Ranking antibody variants against a carrier domain-containing protein

The starting design is an antibody Fv modelled against a largely helical surface of a carrier domain-containing protein.

Target sequence: MPFQPEEVRETVLGIIQQLAPEPERFDSAKDLNLVNDLGFHSLALLELAFAIEDDFDLPPIDEETGRGIQTTEQVLEYVLGQLAEQDELVSP

Starting design: VH: QVQLVQSGAEVKKPGASVKVSCKASGYTFLEYVMHWVRQAPGQGLEWMGRILPNSGITKYAPRLQDRVTMTRDTSTSTVYMELSSLRSEDTAVYYCARSILYPHIPMDYWGQGTTVTVSS VL: DVVMTQSPLSLPVTLGQPASISCKSSQSLLRSDGKTYLNWFQQRPGQSPRRLIYEVSNRASGVPDRFSGSGSGTDFTLKISRVEAEDVGVYYCMQSTKSPLTFGQGTRLEIK

Backbone model:
């Protein structure tokens, strides 16, 4: 069942907000650094990856790709790209 | 040695709530997902949901989503499952079971089970 | 939800003989990473379940090599090469490919 892009955005940003060690700085209108702005440490990042993969039925992210994802919008872009590759994203 | 020790048996009336605890020891609590699975008398196993221990984020089986709440206390390495609006069909043994966060290998250790009886 | 169907539901076996349990899923358990998250559990009388097999064919620590798993896609099998008295119990397959996690109905193994 394909996902709506707006639904994906809401789900991804909601997960990030819920998992953020410093959630008070969260603002869905801004592209925030996971570590520097939201306080994600290594265990929090592992839980973030788990929660996203679990919600969207995605394979585990490889380490090199994961290291390149540093911001909230980059997480969203990654998820949207993966869903599109799997034909699980509704096209505009 | 890994142990998952659950709270004792409960007898409840329909409409009440029950809260079962699962205390973990012998491993790094924050590295393992905790699941809850129940088994009605003479029946098979039903997954209820899981909690990520560091963040506290949960995911519940859709059939139970409106009635189940899972929480944890990281200072005591304890996970809790609360089921509300109990019905007779909620009579079951309730198990906690851990899964390592990565790699994704499920349910390697189980608690001893907690019998919950719902009777009028 | 992914429906897991086991057969047979009751399996009487002579000691020392092989046993085979089938598990079928209502949809493929293959994920895009190329892995298949099909698991087997054993529940001895009066005990909690115990994991036997993960990812179709990997034996969990402490599980005797007389237990083996195989299969792909939607069709999976647990085999016991020589049934021993301690093998009495109920065996469950479980998929962890998709949420919610779902179990088969169980296969009760008994010694004739």
């Amino acid at each position: 069942m394909p996902f709506q892009p707006e639904e994906v955005r809401e789900t991804v940003l909601g997960i990030i907000q819920q998992l953020a060690p410093e959630p008070e700085r969260f603002d869905s209108a801004k592209d925030l650094n996971l570590v520097n702005d939201l306080g994600f440490h290594s265990l929090a990042l592992l839980e973030l990856a788990f929660a996203i993969e679990d919600d969207f039925d995605l394979p585990p992210i490889d380490e090199e790709t994961g290291r390149g994802i540093q911001t909230t919008e980059q997480v969203l872009e990654y998820v949207l790209g993966q869903l599109a590759e799997q034909d699980e994203l509704v096209s505009p | 040695q890994v142990q998952l020790v659950q709270s004792g048996a409960e007898v409840k009336k329909p409409g009440a709530s029950v809260k079962v605890s699962c205390k973990a020891s012998g491993y790094t609590f924050l590295e393992y997902v905790m699941h809850w699975v129940r088994q009605a008398p003479g029946q098979g196993l039903e997954w209820m949901g899981r909690i990520l221990p560091n963040s506290g984020i949960t995911k519940y089986a859709p059939r139970l989503q409106d009635r189940v709440t899972m929480t944890r206390d990281t200072s005591t390495s304890t996970v809790y499952m609360e089921l509300s609006s109990l019905r007779s069909e909620d009579t079951a043994v309730y198990y906690c079971a851990r899964s390592i966060l990565y790699p994704h290998i499920p349910m390697d250790y189980w608690g001893q089970g907690t019998t919950v009886t719902v009777s009028s | 939800d992914v429906v897991m169907t086991q057969s047979p539901l009751s399996l009487p076996v002579t000691l020392g003989q092989p046993a085979s349990i089938s598990c079928k899923s209502s949809q493929s358990l293959l994920r895009s990473d190329g892995k298949t998250y099909l698991n087997w559990f054993q529940q001895r009388p009066g005990q909690s379940p115990r994991r036997l097999i993960y990812e179709v064919s990997n034996r969990a620590s402490g599980v005797p090599d007389r237990f083996s798993g195989s299969g792909s896609g939607t069709d999976f099998t647990l085999k016991i090469s020589r049934v021993e008295a301690e093998d009495v119990g109920v065996y469950y397959c479980m998929q962890s490919t998709k949420s919610p996690l779902t179990f088969g109905q169980g296969t009760r193994l008994e010694i004739k």

The heavy chain gathers around target Phe50 and Glu47 and forms salt bridges with target Asp54 and Asp55. The light chain meets the neighbouring target loop, from Asp57 to Pro60. Residues are numbered sequentially along each chain.

All structures and binding outcomes here are computed predictions, with no experiment behind them. Each design is built on and compared with the reference, meaning the best design so far.

1. What does heavy V33Y do, where the valine rests against target Phe50? Predicted binding is greatly reduced, and the start remains the reference. The complex cannot be modelled with confidence, so the new contacts are unknown, but tyrosine may be too large for the space beside Phe50.

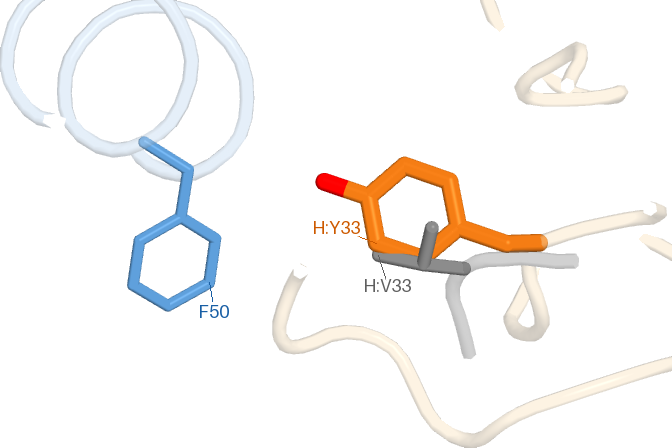
Heavy V33Y is shown beside target Phe50, with the old side chain gray, the new one orange and the target blue. Only one of the repeated predictions is pictured each time, with dashes for its possible hydrogen bonds; a bond that most other predictions lack is treated as absent in the text.

2. How does heavy R50E fare, replacing an arginine that touches target Phe50 and forms a salt bridge with Asp54? It is expected to hurt, so arginine stays. The glutamate lies close to target Asp54, probably turning an attraction into repulsion between like charges.

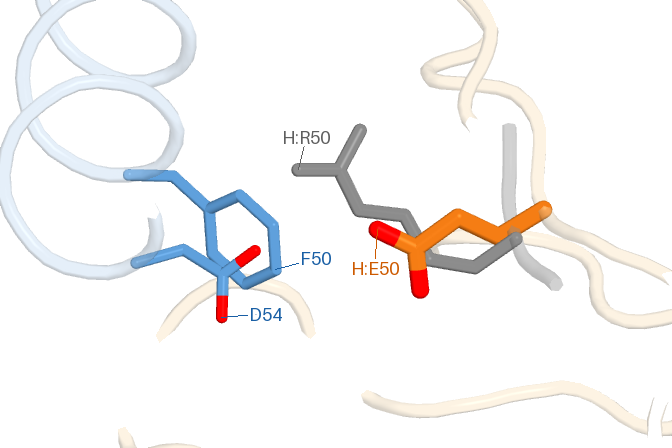
Heavy R50E appears with target Phe50 and Asp54.

3. What happens with light S99K, at a serine that only grazes target Asp54? Predicted binding is improved, and this design becomes the reference. The lysine lies against target Asp54 and forms a salt bridge with it, while its backbone hydrogen-bonds to target Asp57. A long, positive side chain seems to suit this acidic patch, even though heavy Leu101 loses contact with target Leu46.

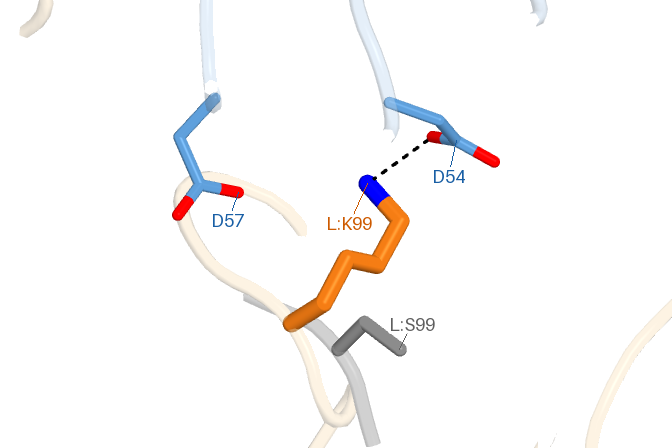
Light S99K is drawn with target Asp54 and Asp57.

4. What follows from heavy L52A, where the leucine sits against target Glu47 and Phe50? Predicted binding falls sharply, and leucine is kept. Alanine only brushes Glu47 and no longer reaches Phe50. The lost packing probably outweighs the salt bridges gained between light Lys98 and target Glu88 and between light Lys99 and target Asp57.

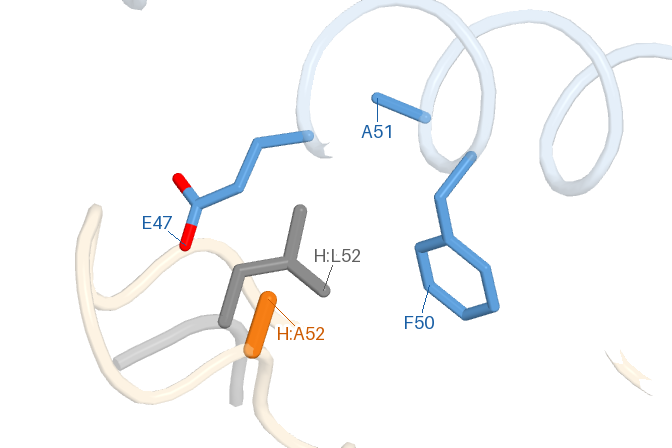
Heavy L52A is shown with target Glu47, Phe50 and Ala51.

5. How does heavy N54L compare, given that the asparagine touches target Leu43 and Glu47 and hydrogen-bonds to the latter through its backbone? Predicted binding is essentially unchanged, so the reference stands. Leucine keeps these contacts and adds target Ala44. The hydrogen bond needs no particular side chain, which may explain the tolerance.

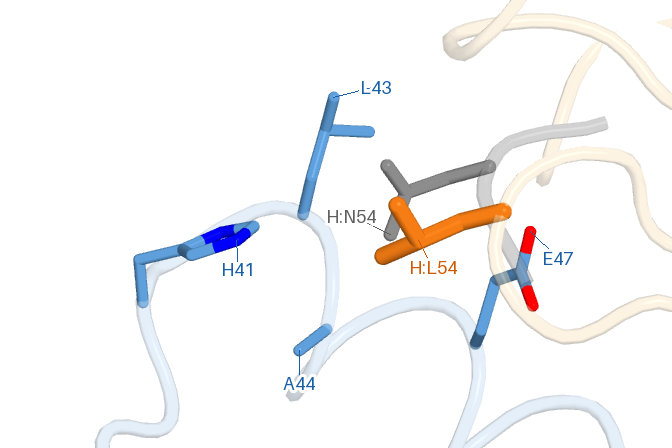
Heavy N54L appears with target His41, Leu43, Ala44 and Glu47.

6. What comes of heavy S55H + light K99Y? The serine hydrogen-bonds to target Glu47 through both side chain and backbone, and the lysine holds target Asp54 and Asp57. The pair is expected to hurt badly and is dropped. Histidine bonds to target Glu47 and the backbone of Leu19, but its own backbone bond is gone. Tyrosine trades the Asp54 salt bridge for a hydrogen bond and loses Asp57. Either mutation could be responsible.

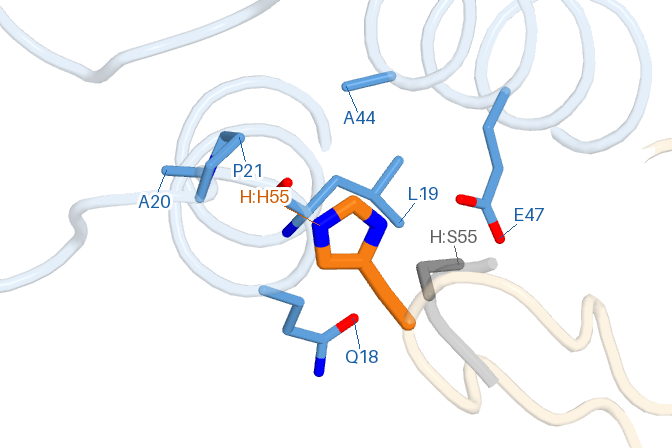
Heavy S55H is shown among target residues including Leu19, Ala44 and Glu47.

7. What does heavy L52R do to the leucine's site on target Glu47 and Phe50? Predicted binding is far weaker, and leucine again stays. No reliable arrangement of the complex emerges. Although arginine could in principle pair with Glu47, the site appears to prefer a medium-sized hydrophobic side chain.

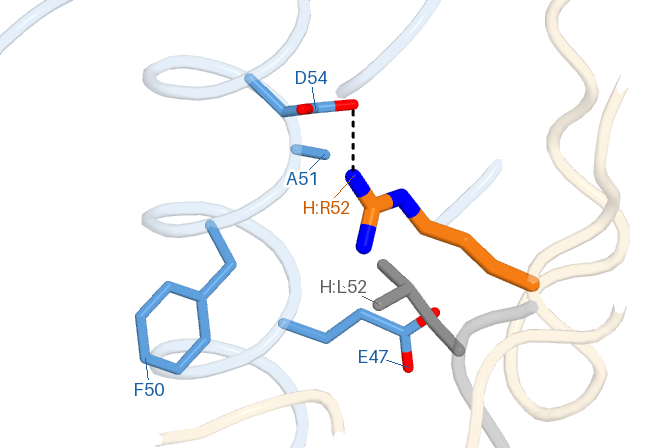
Heavy L52R is drawn with target Glu47, Phe50, Ala51 and Asp54.

8. How does light T97V fare, at a threonine that just skims target Asp57? It leaves predicted binding about the same and is not carried forward. Valine makes equally faint contact, and light Arg31 stops packing against Asp57. The threonine hydroxyl probably contributes little.

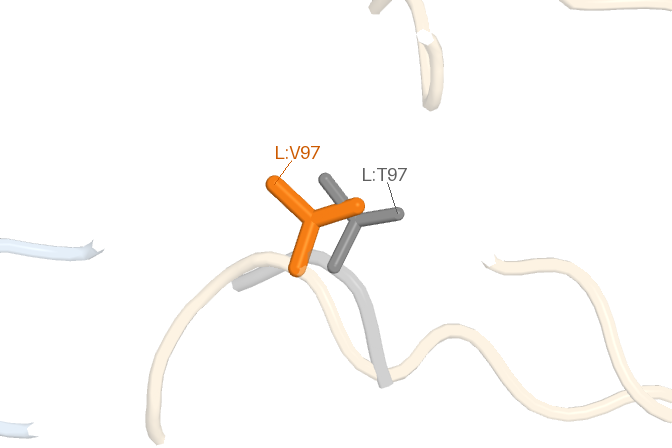
Light T97V is shown with no target residue near enough to draw.

9. What happens with heavy L52Y + light K98H? In the reference, the leucine presses on target Glu47 and Phe50, while the lysine hardly reaches target Asp57. Predicted binding is reduced, so neither mutation is kept. Tyrosine retains only Glu47, and histidine has no lasting contact. Target Phe50 also loses heavy Val33 and Arg50, meeting heavy Tyr102 and Pro103 instead. This repacking is a plausible cause, though the histidine's share cannot be separated.

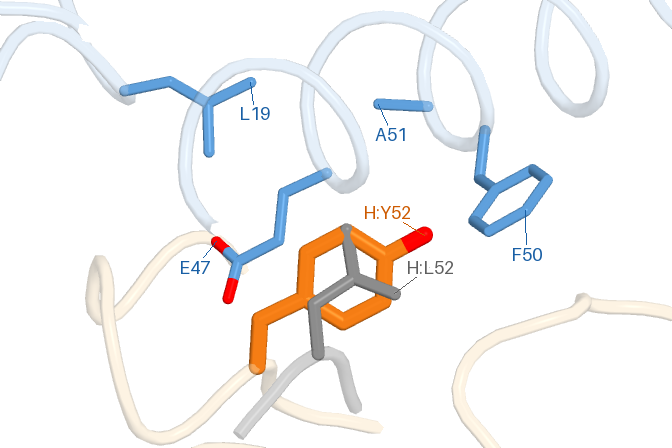
Heavy L52Y appears with target Leu19, Glu47, Phe50 and Ala51.

10. What does light T97R change, where the threonine faintly touches target Asp57? Predicted binding holds roughly level, and the reference stands. Arginine only grazes Asp57 and forms no salt bridge, while light Arg31 and Lys99 lose their hydrogen bonds to that residue. Merely placing a positive charge near an acid does not seem to be enough.

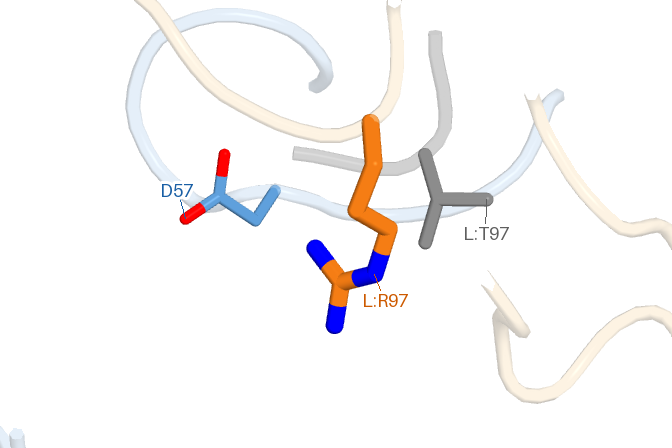
Light T97R is drawn with target Asp57.

11. How does heavy I57Y compare, replacing an isoleucine that lies on target Gln18 and Leu19? It is expected to help, and the design becomes the reference. Tyrosine keeps both contacts, extends to target Ala51 and Asp55, and hydrogen-bonds to Asp55. That aspartate switches its salt bridge from heavy Lys59 to heavy Arg50, and light Lys99 gains one with target Asp57. The benefit likely comes from a ring that covers more surface and ends in a polar group.

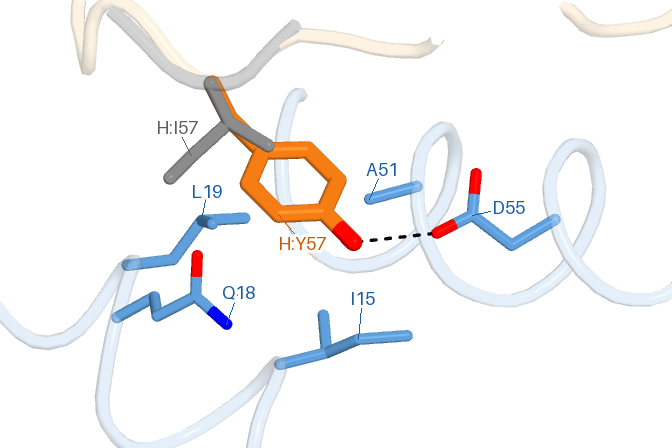
Heavy I57Y is shown with target Ile15, Gln18, Leu19, Ala51 and Asp55.

12. What follows from heavy Y102P, where the tyrosine leans on target Pro60? The mutation reduces predicted binding and is set aside. Proline scarcely reaches target Leu46, while heavy Leu101 loses target Glu47 and heavy His104 loses target Pro60. Besides removing the aromatic ring, proline restricts the backbone and may reshape CDR-H3.

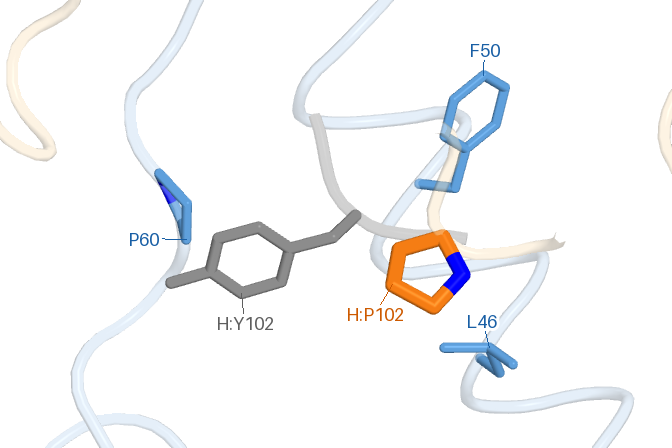
Heavy Y102P appears with target Leu46, Phe50 and Pro60.

13. What comes of heavy N54F + light K98R? The asparagine touches target Leu43 and Glu47, and the lysine now rests on target Asp57 and forms a salt bridge with Glu88. Predicted binding is about unchanged, and neither is adopted. Phenylalanine shifts to target Pro21, His41 and Ala44 but keeps the backbone bond to Glu47, while arginine finds no consistent partner. Both positions may be tolerant, or opposing effects may cancel.

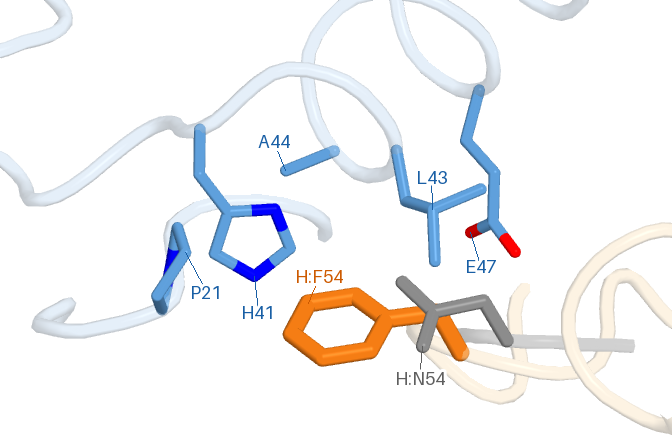
Heavy N54F is drawn with target Pro21, His41, Leu43, Ala44 and Glu47.

14. How does heavy S55I + light K99Y fare? The serine touches target Leu19 and hydrogen-bonds to Glu47, while the lysine forms salt bridges with target Asp54 and Asp57. Predicted binding drops steeply, so the reference stands. The modelled complex is too uncertain to supply contacts. Losing the hydroxyl, the charge or both could be the cause, and because design 6 also changes both positions, their effects remain entangled.

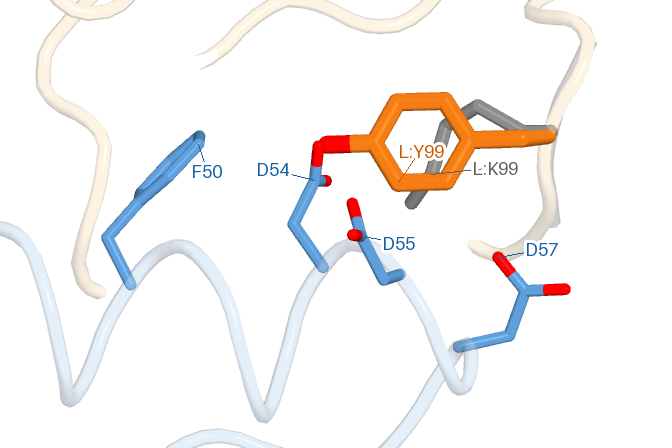
Light K99Y is laid onto the reference's pose, with target Phe50, Asp54, Asp55 and Asp57.

15. What happens with heavy N54L + heavy S99Q? The asparagine contacts target Leu43 and Glu47, whereas the serine has no stable contact with the target. Predicted binding is improved, and both mutations enter the reference. Leucine adds target Ala44 and keeps the backbone bond to Glu47, while glutamine reaches target Phe50. Heavy Lys59 regains its salt bridge with target Asp55, heavy Tyr102 moves from target Pro60 to Leu46, and light Lys99 loses its salt bridge with target Asp57. The neutral result of design 5 points toward glutamine, but that design had a different reference and heavy S99Q is never tested alone.

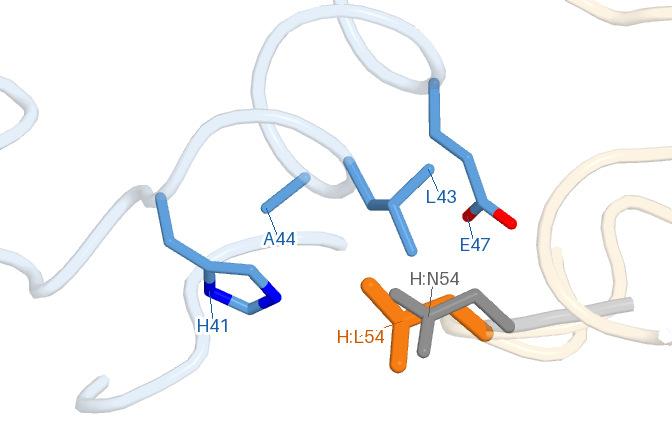
Heavy N54L is shown with target His41, Leu43, Ala44 and Glu47.

Design 15 is the best overall, carrying heavy N54L + heavy I57Y + heavy S99Q + light S99K. Its predicted binding is greatly improved over the start, and its interface is modelled with confidence.

Final design: VH: QVQLVQSGAEVKKPGASVKVSCKASGYTFLEYVMHWVRQAPGQGLEWMGRILPLSGYTKYAPRLQDRVTMTRDTSTSTVYMELSSLRSEDTAVYYCARQILYPHIPMDYWGQGTTVTVSS VL: DVVMTQSPLSLPVTLGQPASISCKSSQSLLRSDGKTYLNWFQQRPGQSPRRLIYEVSNRASGVPDRFSGSGSGTDFTLKISRVEAEDVGVYYCMQSTKKPLTFGQGTRLEIK

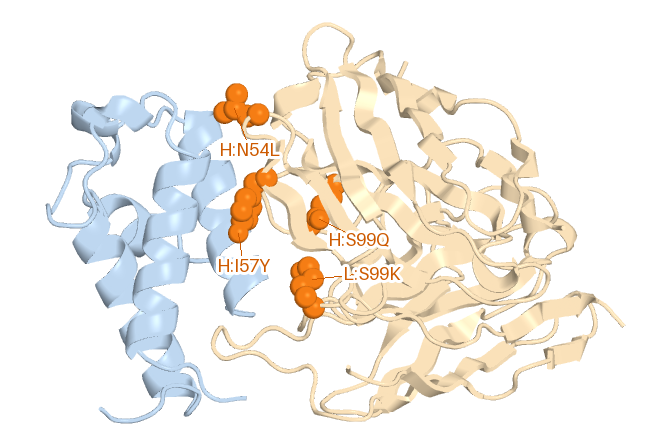
The whole final complex is shown with the target pale blue, the binder pale orange and the side chains that differ from the start as orange spheres.

The predictions favor a binder that fits closely around target Phe50, with a compact valine at heavy 33 and leucine at heavy 52, supported by heavy Leu101 and probably Gln99. For the target's acidic Asp54, Asp55 and Asp57, they favor positive side chains within reach, especially heavy Arg50 and light Lys99. Tyrosine suits heavy 57, where it spans target Leu19 and Asp55. Target Glu47 takes hydrogen bonds from the small, polar heavy Ser55 and the backbone of heavy 54. The side chain at heavy 54 appears freer to vary, as does that at light 97.

The predictions argue against a bulky ring at heavy 33, an acid at heavy 50, a tiny or positively charged residue at heavy 52, and proline at heavy 102. They also disfavor enlarging heavy 55 while replacing light Lys99 with tyrosine and, less certainly, placing tyrosine at heavy 52.